The target is 7-carboxy-7-deazaguanine synthase (queE) from Hyperthermus butylicus.

Target sequence: MSRSARRKTSALNTVLRVVEVFASIQGEGPFTGTYSVFVRLAGCNLRCPFCDTRYAWSLEAGKPLGVEELVEEIARYEPSLVVITGGEPLLQRHPLNSLVEGLESLGLRVQLETNGILPAPARDEQLWRVYHVVSPKDVPVRVPGAKLHPSWVDYARATGRAWFKFLVANEQHVREVAEYVAKLGIPRSRVYIMPLTPEKLDMKELLELHSRIASLAVKWRLNFSPRLHLLVQLP

Starting minibinder sequence: SDEFKKRFEEVVRKMEELIYRYEETGDEKYLEEALRLAEEAVRLARESGDPELISEALNLLAIVLFLLGRFEEADRVLEEAMKIWEEH

Folding the sequences together gives this model.
Amino acid sequence: MSRSARRKTSALNTVLRVVEVFASIQGEGPFTGTYSVFVRLAGCNLRCPFCDTRYAWSLEAGKPLGVEELVEEIARYEPSLVVITGGEPLLQRHPLNSLVEGLESLGLRVQLETNGILPAPARDEQLWRVYHVVSPKDVPVRVPGAKLHPSWVDYARATGRAWFKFLVANEQHVREVAEYVAKLGIPRSRVYIMPLTPEKLDMKELLELHSRIASLAVKWRLNFSPRLHLLVQLP
Amino acid sequence: SDEFKKRFEEVVRKMEELIYRYEETGDEKYLEEALRLAEEAVRLARESGDPELISEALNLLAIVLFLLGRFEEADRVLEEAMKIWEEH
């Protein structure tokens, strides 16, 4: 009875397909430099040519982990931040809300990384209370089918808990981002530009690209996101 | 044409509503109907000949397939969408 009942009981006992759990430093966005535990969920609804986590694209790449077990594993790291990433984490929305509930019950701070194609959290979701870094792929890089769901702008205004991060390689891309965010009514204080890093850069080239994009961020009065983990050679 | 694009947008809107109802209820019958609409969106996009609409429709179909647990099909659909984008 108890084993069968546990299998059938509730969404809080659901399973996530997890590629990896590891400690590192958040290298991107508003929480750059924070000691973090990363939870990489399997499955993505895009196949971006510049993706550096292609091993997480298929849901079959993930191992099933119970939410309760995952919360306990994460808590043992004593993280300052839990970063839920992937693939696209919102493909596993129901068990993800259960994970967030468990993490919040322990007082752990949570950040989600999303491509923003699926809708922003509703007010009655556990995900409503966490931080979100939304990385639209329709501008400037123009991945087909990567349209940002408009609810993310509304969510950001309502809660102050979302930021928008864009991959850029040059000033033309930055101009496109500036026009895009102005059209959508996203304030500059919530916008990050980040270097679009080709697959094979040496350290000198990586630093030069960071310098150029950081200078453009200052020029255009946008926030700059490094890819700090690449600069310091962490996962 | 504009006619295909208008029909496509209406089908996508209906599909998104069904996904929302699935997210509220956990009832897979909403996903089954969303799958039918996603397949219709792909058909409409292919009839249009517009590579951007075809890629968009395939990505939306993949979302529904992922939610239904049909992972290998979703991966194949996304691979097709990327090939079309690369050729575009």
């Amino acid at each position: 009875m108890s084993r069968s009942a546990r299998r059938k009981t509730s969404a809080l006992n659901t399973v996530l397909r997890v590629v990896e759990v590891f400690a590192s430093i958040q290298g991107e966005g508003p929480f750059t430099g924070t000691y973090s535990v990363f939870v990489r969920l399997a499955g993505c609804n895009l196949r971006c040519p510049f993706c550096d986590t292609r091993y997480a694209w298929s849901l079959e790449a993930g191992k099933p982990l119970g939410v309760e077990e995952l919360v306990e594993e994460i808590a043992r790291y004593e993280p300052s931040l839990v970063v839920i990433t992937g693939g696209e984490p919102l493909l596993q929305r129901h068990p993800l809300n259960s994970l967030v509930e468990g993490l919040e019950s322990l007082g752990l701070r949570v950040q989600l990384e999303t491509n923003g194609i699926l809708p922003a959290p509703a007010r009655d979701e556990q995900l409503w209370r966490v931080y979100h870094v939304v990385s639209p792929k329709d501008v400037p890089v123009r991945v087909p089918g990567a349209k940002l769901h408009p609810s993310w702008v509304d969510y950001a205004r309502a809660t102050g808990r979302a930021w928008f991060k864009f991959l850029v390689a040059n000033e033309q891309h930055v101009r496109e981002v500036a026009e895009y965010v102005a059209k959508l009514g996203i304030p500059r204080s919530r916008v990050y530009i980040m270097p679009l890093t080709p697959e094979k850069l040496d350290m000198k080239e990586l630093l030069e690209l960071h310098s150029r994009i950081a200078s453009l961020a200052v020029k255009w009065r946008l926030n700059f996101s490094p890819r700090l983990h690449l600069l310091v050679q962490l996962p | 044409s504009d006619e295909f694009k208008k029909r496509f947008e209406e089908v996508v809107r209906k599909m998104e509503e069904l996904i929302y109802r699935y997210e509220e209820t956990g009832d897979e019958k909403y996903l089954e109907e969303a799958l039918r609409l996603a397949e219709e969106a792909v058909r409409l996009a292919r009839e249009s000949g517009d590579p951007e609409l075809i890629s968009e429709a395939l990505n939306l179909l993949a979302i529904v397939l992922f939610l239904l647990g049909r992972f290998e099909e979703a991966d194949r659909v996304l691979e097709e969408a990327m090939k079309i984008w690369e050729e575009h």

All structures and binding effects described here are computational predictions rather than measurements.

The first mutant, with Y20->R in helix 1 of the binder and L67->Y in helix 3, ranks lower than the starting design. Neither molecule can be placed reliably on the target, so contacts cannot explain the difference.

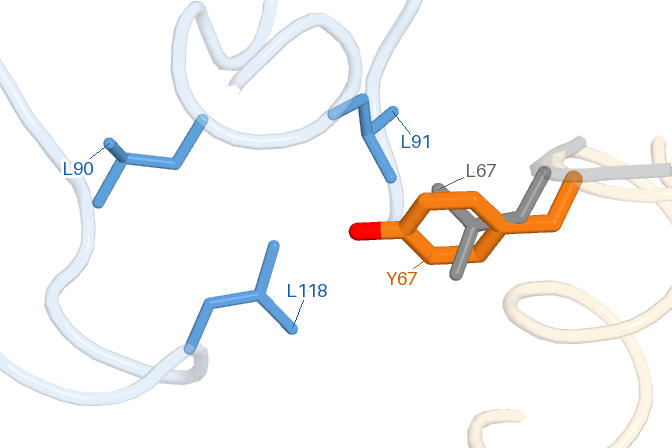
L67->Y is shown with the old side chain gray, the new one orange, and target residues L90, L91 and L118 blue. The close-ups each come from a single predicted structure, whose polar contacts are dashed; the text goes by what most predictions agree on, which may be fewer bonds.

Pairing Y20->R with F66->Y in helix 3 is also predicted to be damaging. The binding mode is again unresolved, and the starting design remains the incumbent.

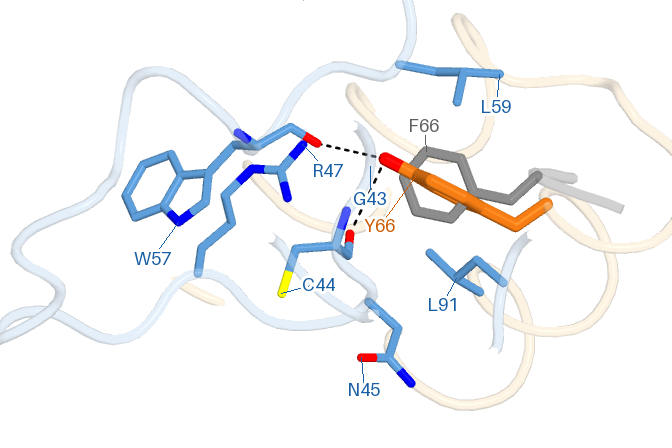
F66->Y is shown among target residues including N45, R47, L59 and L91.

The single substitution Y20->L ranks slightly higher and is carried forward. The binder now has a defined position, but L20 makes no persistent contact with the target, so any benefit is probably indirect.

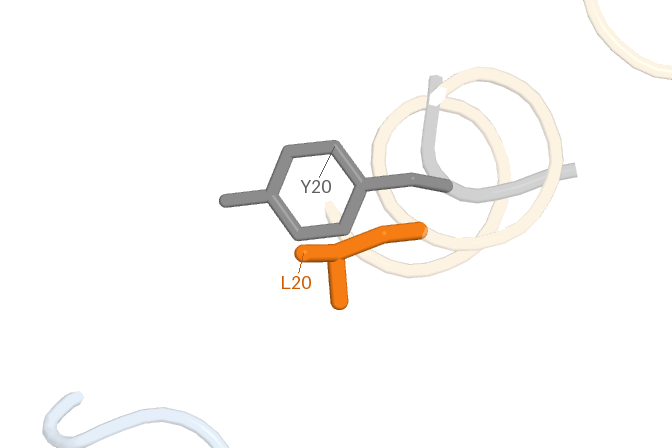
Y20->L is shown with no target residue near enough to be drawn.

Combining L20->R with N59->L in helix 3 lowers the rank. In the incumbent, binder N59 grazes target N45, L46 and G145, whereas the mutant has no dependable placement. A small polar amide may suit this target loop surface better than leucine does, although the two substitutions are not tested separately.

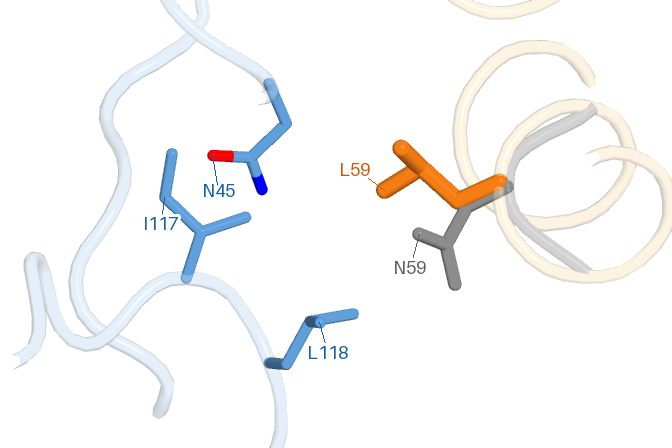
N59->L is shown near target N45, I117 and L118, with the old binder superimposed on the new pose.

When L20->R is joined by M82->Y in helix 4, the mutant ranks higher and becomes the incumbent. Like the leucine before it, R20 has no lasting partner on the target, and Y82 rests against target R47 as methionine did. An aromatic ring can stack favorably on arginine, but the unchanged partners do not reveal which substitution matters.

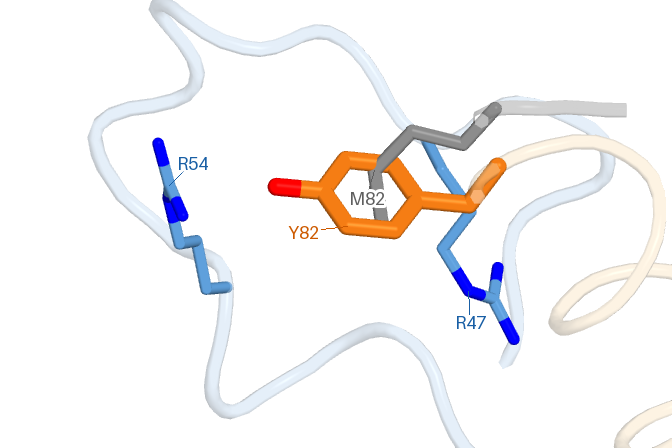
M82->Y is shown beside target R47 and R54.

I63->M in helix 3, together with the reversion Y82->M, is predicted to be tolerated, leaving the rank about the same. Binder I63 lies against target L118, and the longer M63 also reaches L91 and R93, while binder M82 meets target N45 and L46 as well as R47. The whole binder shifts. Its I19 now touches target H94, its R20 forms a salt bridge with target D124, and its Y22 hydrogen-bonds to the target backbone at A11. In exchange, binder S55 and F66 leave target P144 and L91, respectively, and binder D75 loses its salt bridge to target R47. These gains and losses plausibly cancel, and the incumbent stays.

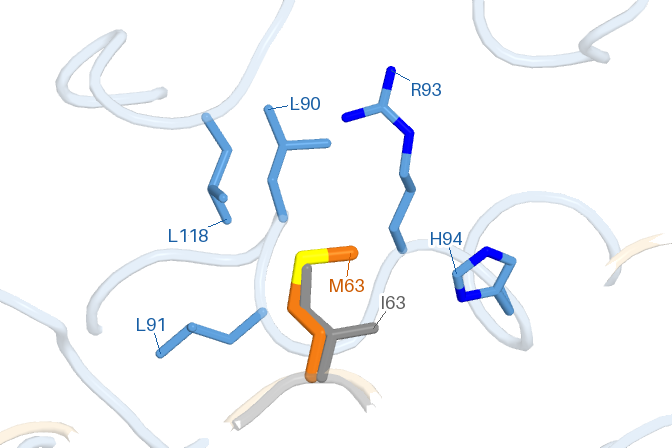
I63->M is shown with target L91, R93, H94 and L118, the old binder overlaid on the new pose.

A mutant carrying L68->K in helix 3 and Y82->M ranks slightly higher, and both substitutions are kept. Neither residue at position 68 engages the target consistently. Binder position 82 trades target R47 for P49 and P144, whose nonpolar rings are reasonable partners for methionine, and binder E23 gains contact with target R93. Either change could contribute to the small improvement.

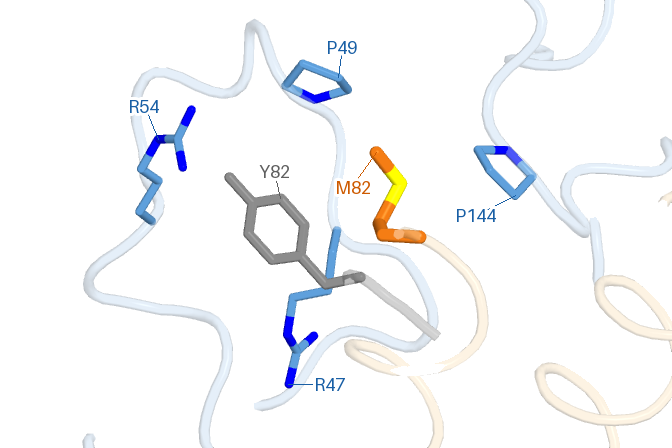
Y82->M is shown with target R47, P49, R54 and P144.

N59->K with F71->M in helix 4 is predicted to be severely damaging. In the incumbent, binder N59 hydrogen-bonds to the backbone of target N45, and binder F71 sits against target L59 and E60. The mutant cannot be positioned with confidence. Lysine may be too long to reproduce the amide's bond, and methionine lacks the flat face of a ring, so either could be responsible.

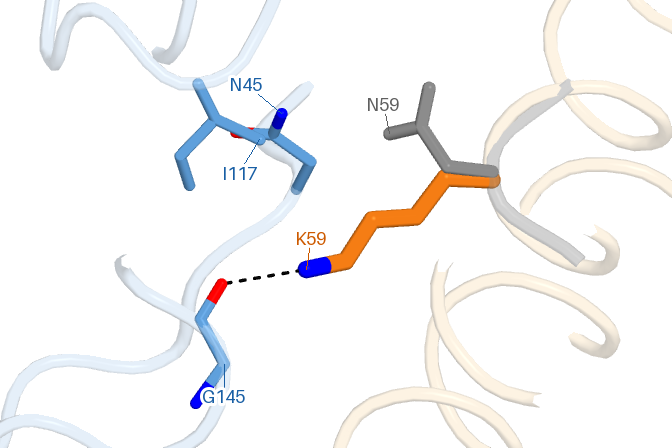
N59->K is shown near target N45, I117 and G145, with the old binder superimposed on the new pose.

S55->A in helix 3 and the reversion K68->L are together predicted to be slightly advantageous, giving a new incumbent. Alanine touches target P144 just as serine does, and position 68 still has no regular target partner. The contacts leave this small gain unexplained.

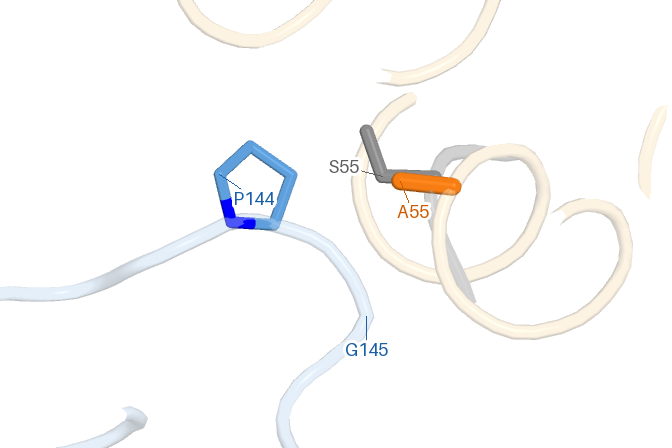
S55->A is shown beside target P144 and G145.

The mutant combining E16->Y in helix 1 with the reversion A55->S ranks higher and replaces the incumbent. Binder E16 hydrogen-bonds to target H149, whereas Y16 lies against target P119 and H149 and hydrogen-bonds to the backbone of I117. Binder position 55 keeps its contact with target P144, which binder M82 also picks up in this comparison. Tyrosine is the likelier source of the gain, since its ring can cover the proline and histidine while its hydroxyl satisfies a backbone group.

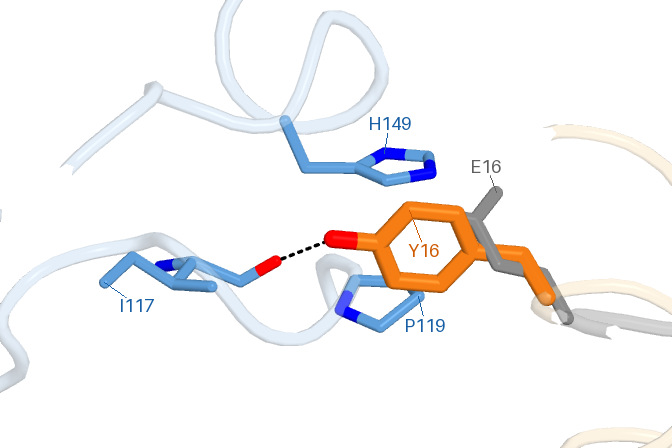
E16->Y is shown with target I117, P119 and H149.

Y16->E, accompanied by R70->D in a binder loop, ranks far lower. Glutamate recovers its hydrogen bond to target H149 but gives up the ring packing and the bond to target I117. Binder R70 has no stable target contact, and D70 only brushes target R6. Losing tyrosine probably accounts for part of the fall, and the charge reversal may add to it.

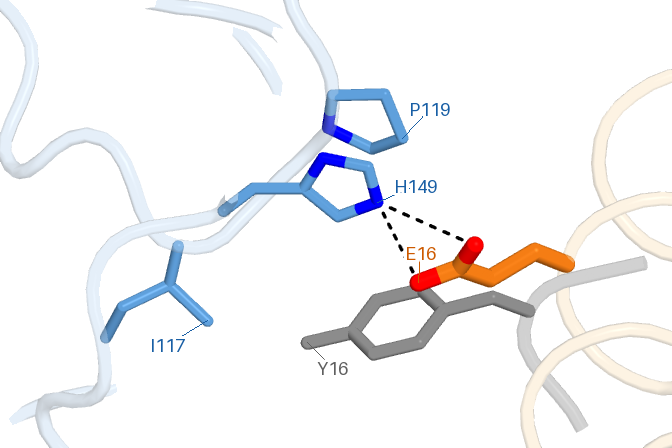
Y16->E is shown beside target I117, P119 and H149.

With Y16->E plus A62->G and L65->Y in helix 3, the rank drops sharply. No reliable binding mode remains. Neither A62 nor L65 of the binder contacts the target consistently, so any cost beyond the loss of Y16 may arise within the binder: glycine tends to destabilize helices, and a bulky tyrosine could disturb their packing.

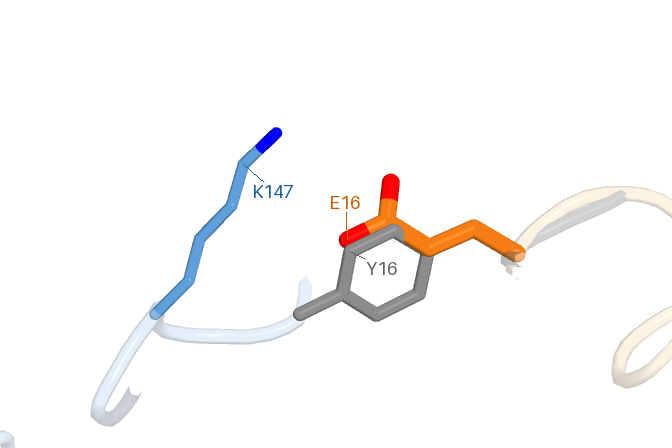
Y16->E is shown with target K147, the old binder overlaid on the new pose.

Y16->E with E52->D in helix 3 is predicted to be damaging, and the incumbent again stands. Binder position 52 has no sustained target contact in either form, while position 16 is reduced to its hydrogen bond with target H149. Because the accompanying substitution is conservative, this mutant strengthens the inference that tyrosine matters.

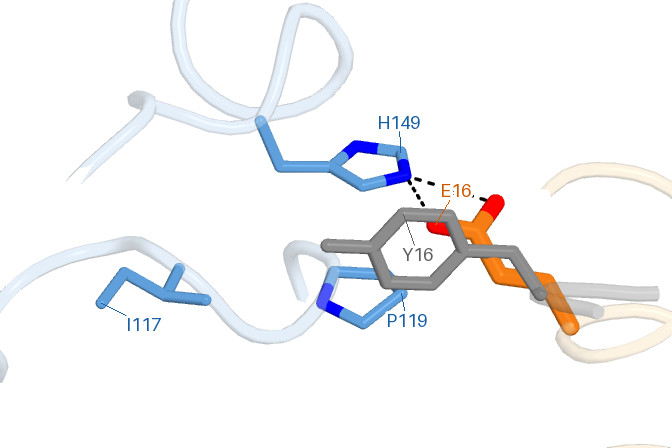
Y16->E is shown against target I117, P119 and H149.

F66->L in helix 3, combined with F71->W and W85->Y in helix 4, ranks far higher and is adopted. Binder L66 keeps the phenylalanine's contact with target L91 and adds N45. Binder W71 spans target R17, L59 and E60, where the incumbent's F71 reaches only L59. Binder Y85 retains target P144 but relinquishes R142, and binder S55 gains a hydrogen bond to the backbone of target G145. The broad indole may cover more surface while the two smaller side chains let the helices settle closer, but no substitution can be credited alone.

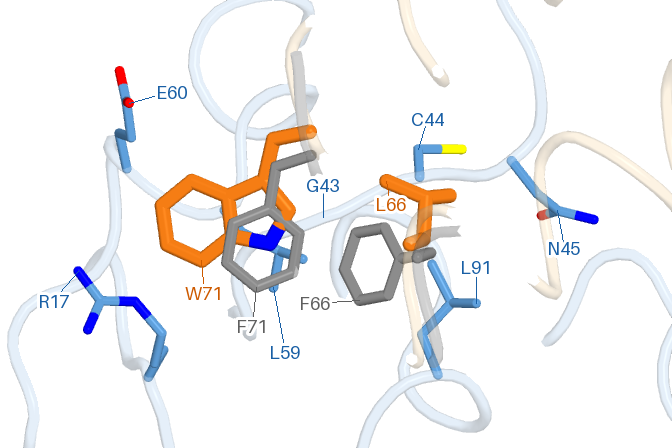
F66->L and F71->W are shown among target residues including R17, N45, L59, E60 and L91.

This last mutant is the best design overall and ranks far above the starting design, from which it differs by E16->Y, Y20->R, F66->L, F71->W and W85->Y. Its interface is predicted with confidence.

Final sequence: SDEFKKRFEEVVRKMYELIRRYEETGDEKYLEEALRLAEEAVRLARESGDPELISEALNLLAIVLLLLGRWEEADRVLEEAMKIYEEH

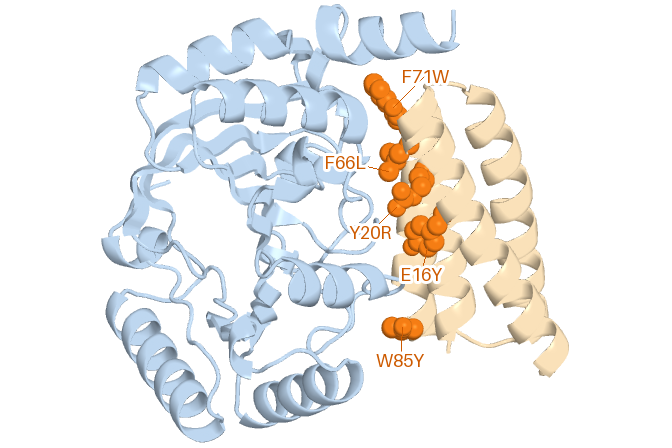
The final complex is shown with the target pale blue, the binder pale orange, and the side chains that differ from the start as orange spheres.

Against this largely loop-built site, the predictions favor a binder that combines aromatic packing with hydrogen bonds to the target backbone. On helix 1, they favor tyrosine at position 16, against target I117, P119 and H149. Along helix 3, the small polar S55 and N59 bond to the backbone of target G145 and N45, respectively, while the aliphatic I63 and L66 cover target N45, L118 and L91. On helix 4, the preferred combination places a large aromatic at position 71 against target R17, L59 and E60, nonpolar L78 and M82 along the target loop from N45 to P49, and Y85 on target P144. Acidic binder residues E23, E56 and D75 complete the interface through salt bridges to target R93, K147 and R47, respectively.

The predictions disfavor glutamate at binder position 16 and leucine or lysine at 59. They also suggest caution with glycine at 62, tyrosine at 65 to 67, aspartate at 70 and methionine at 71, although all these warnings rest on mutants carrying more than one substitution.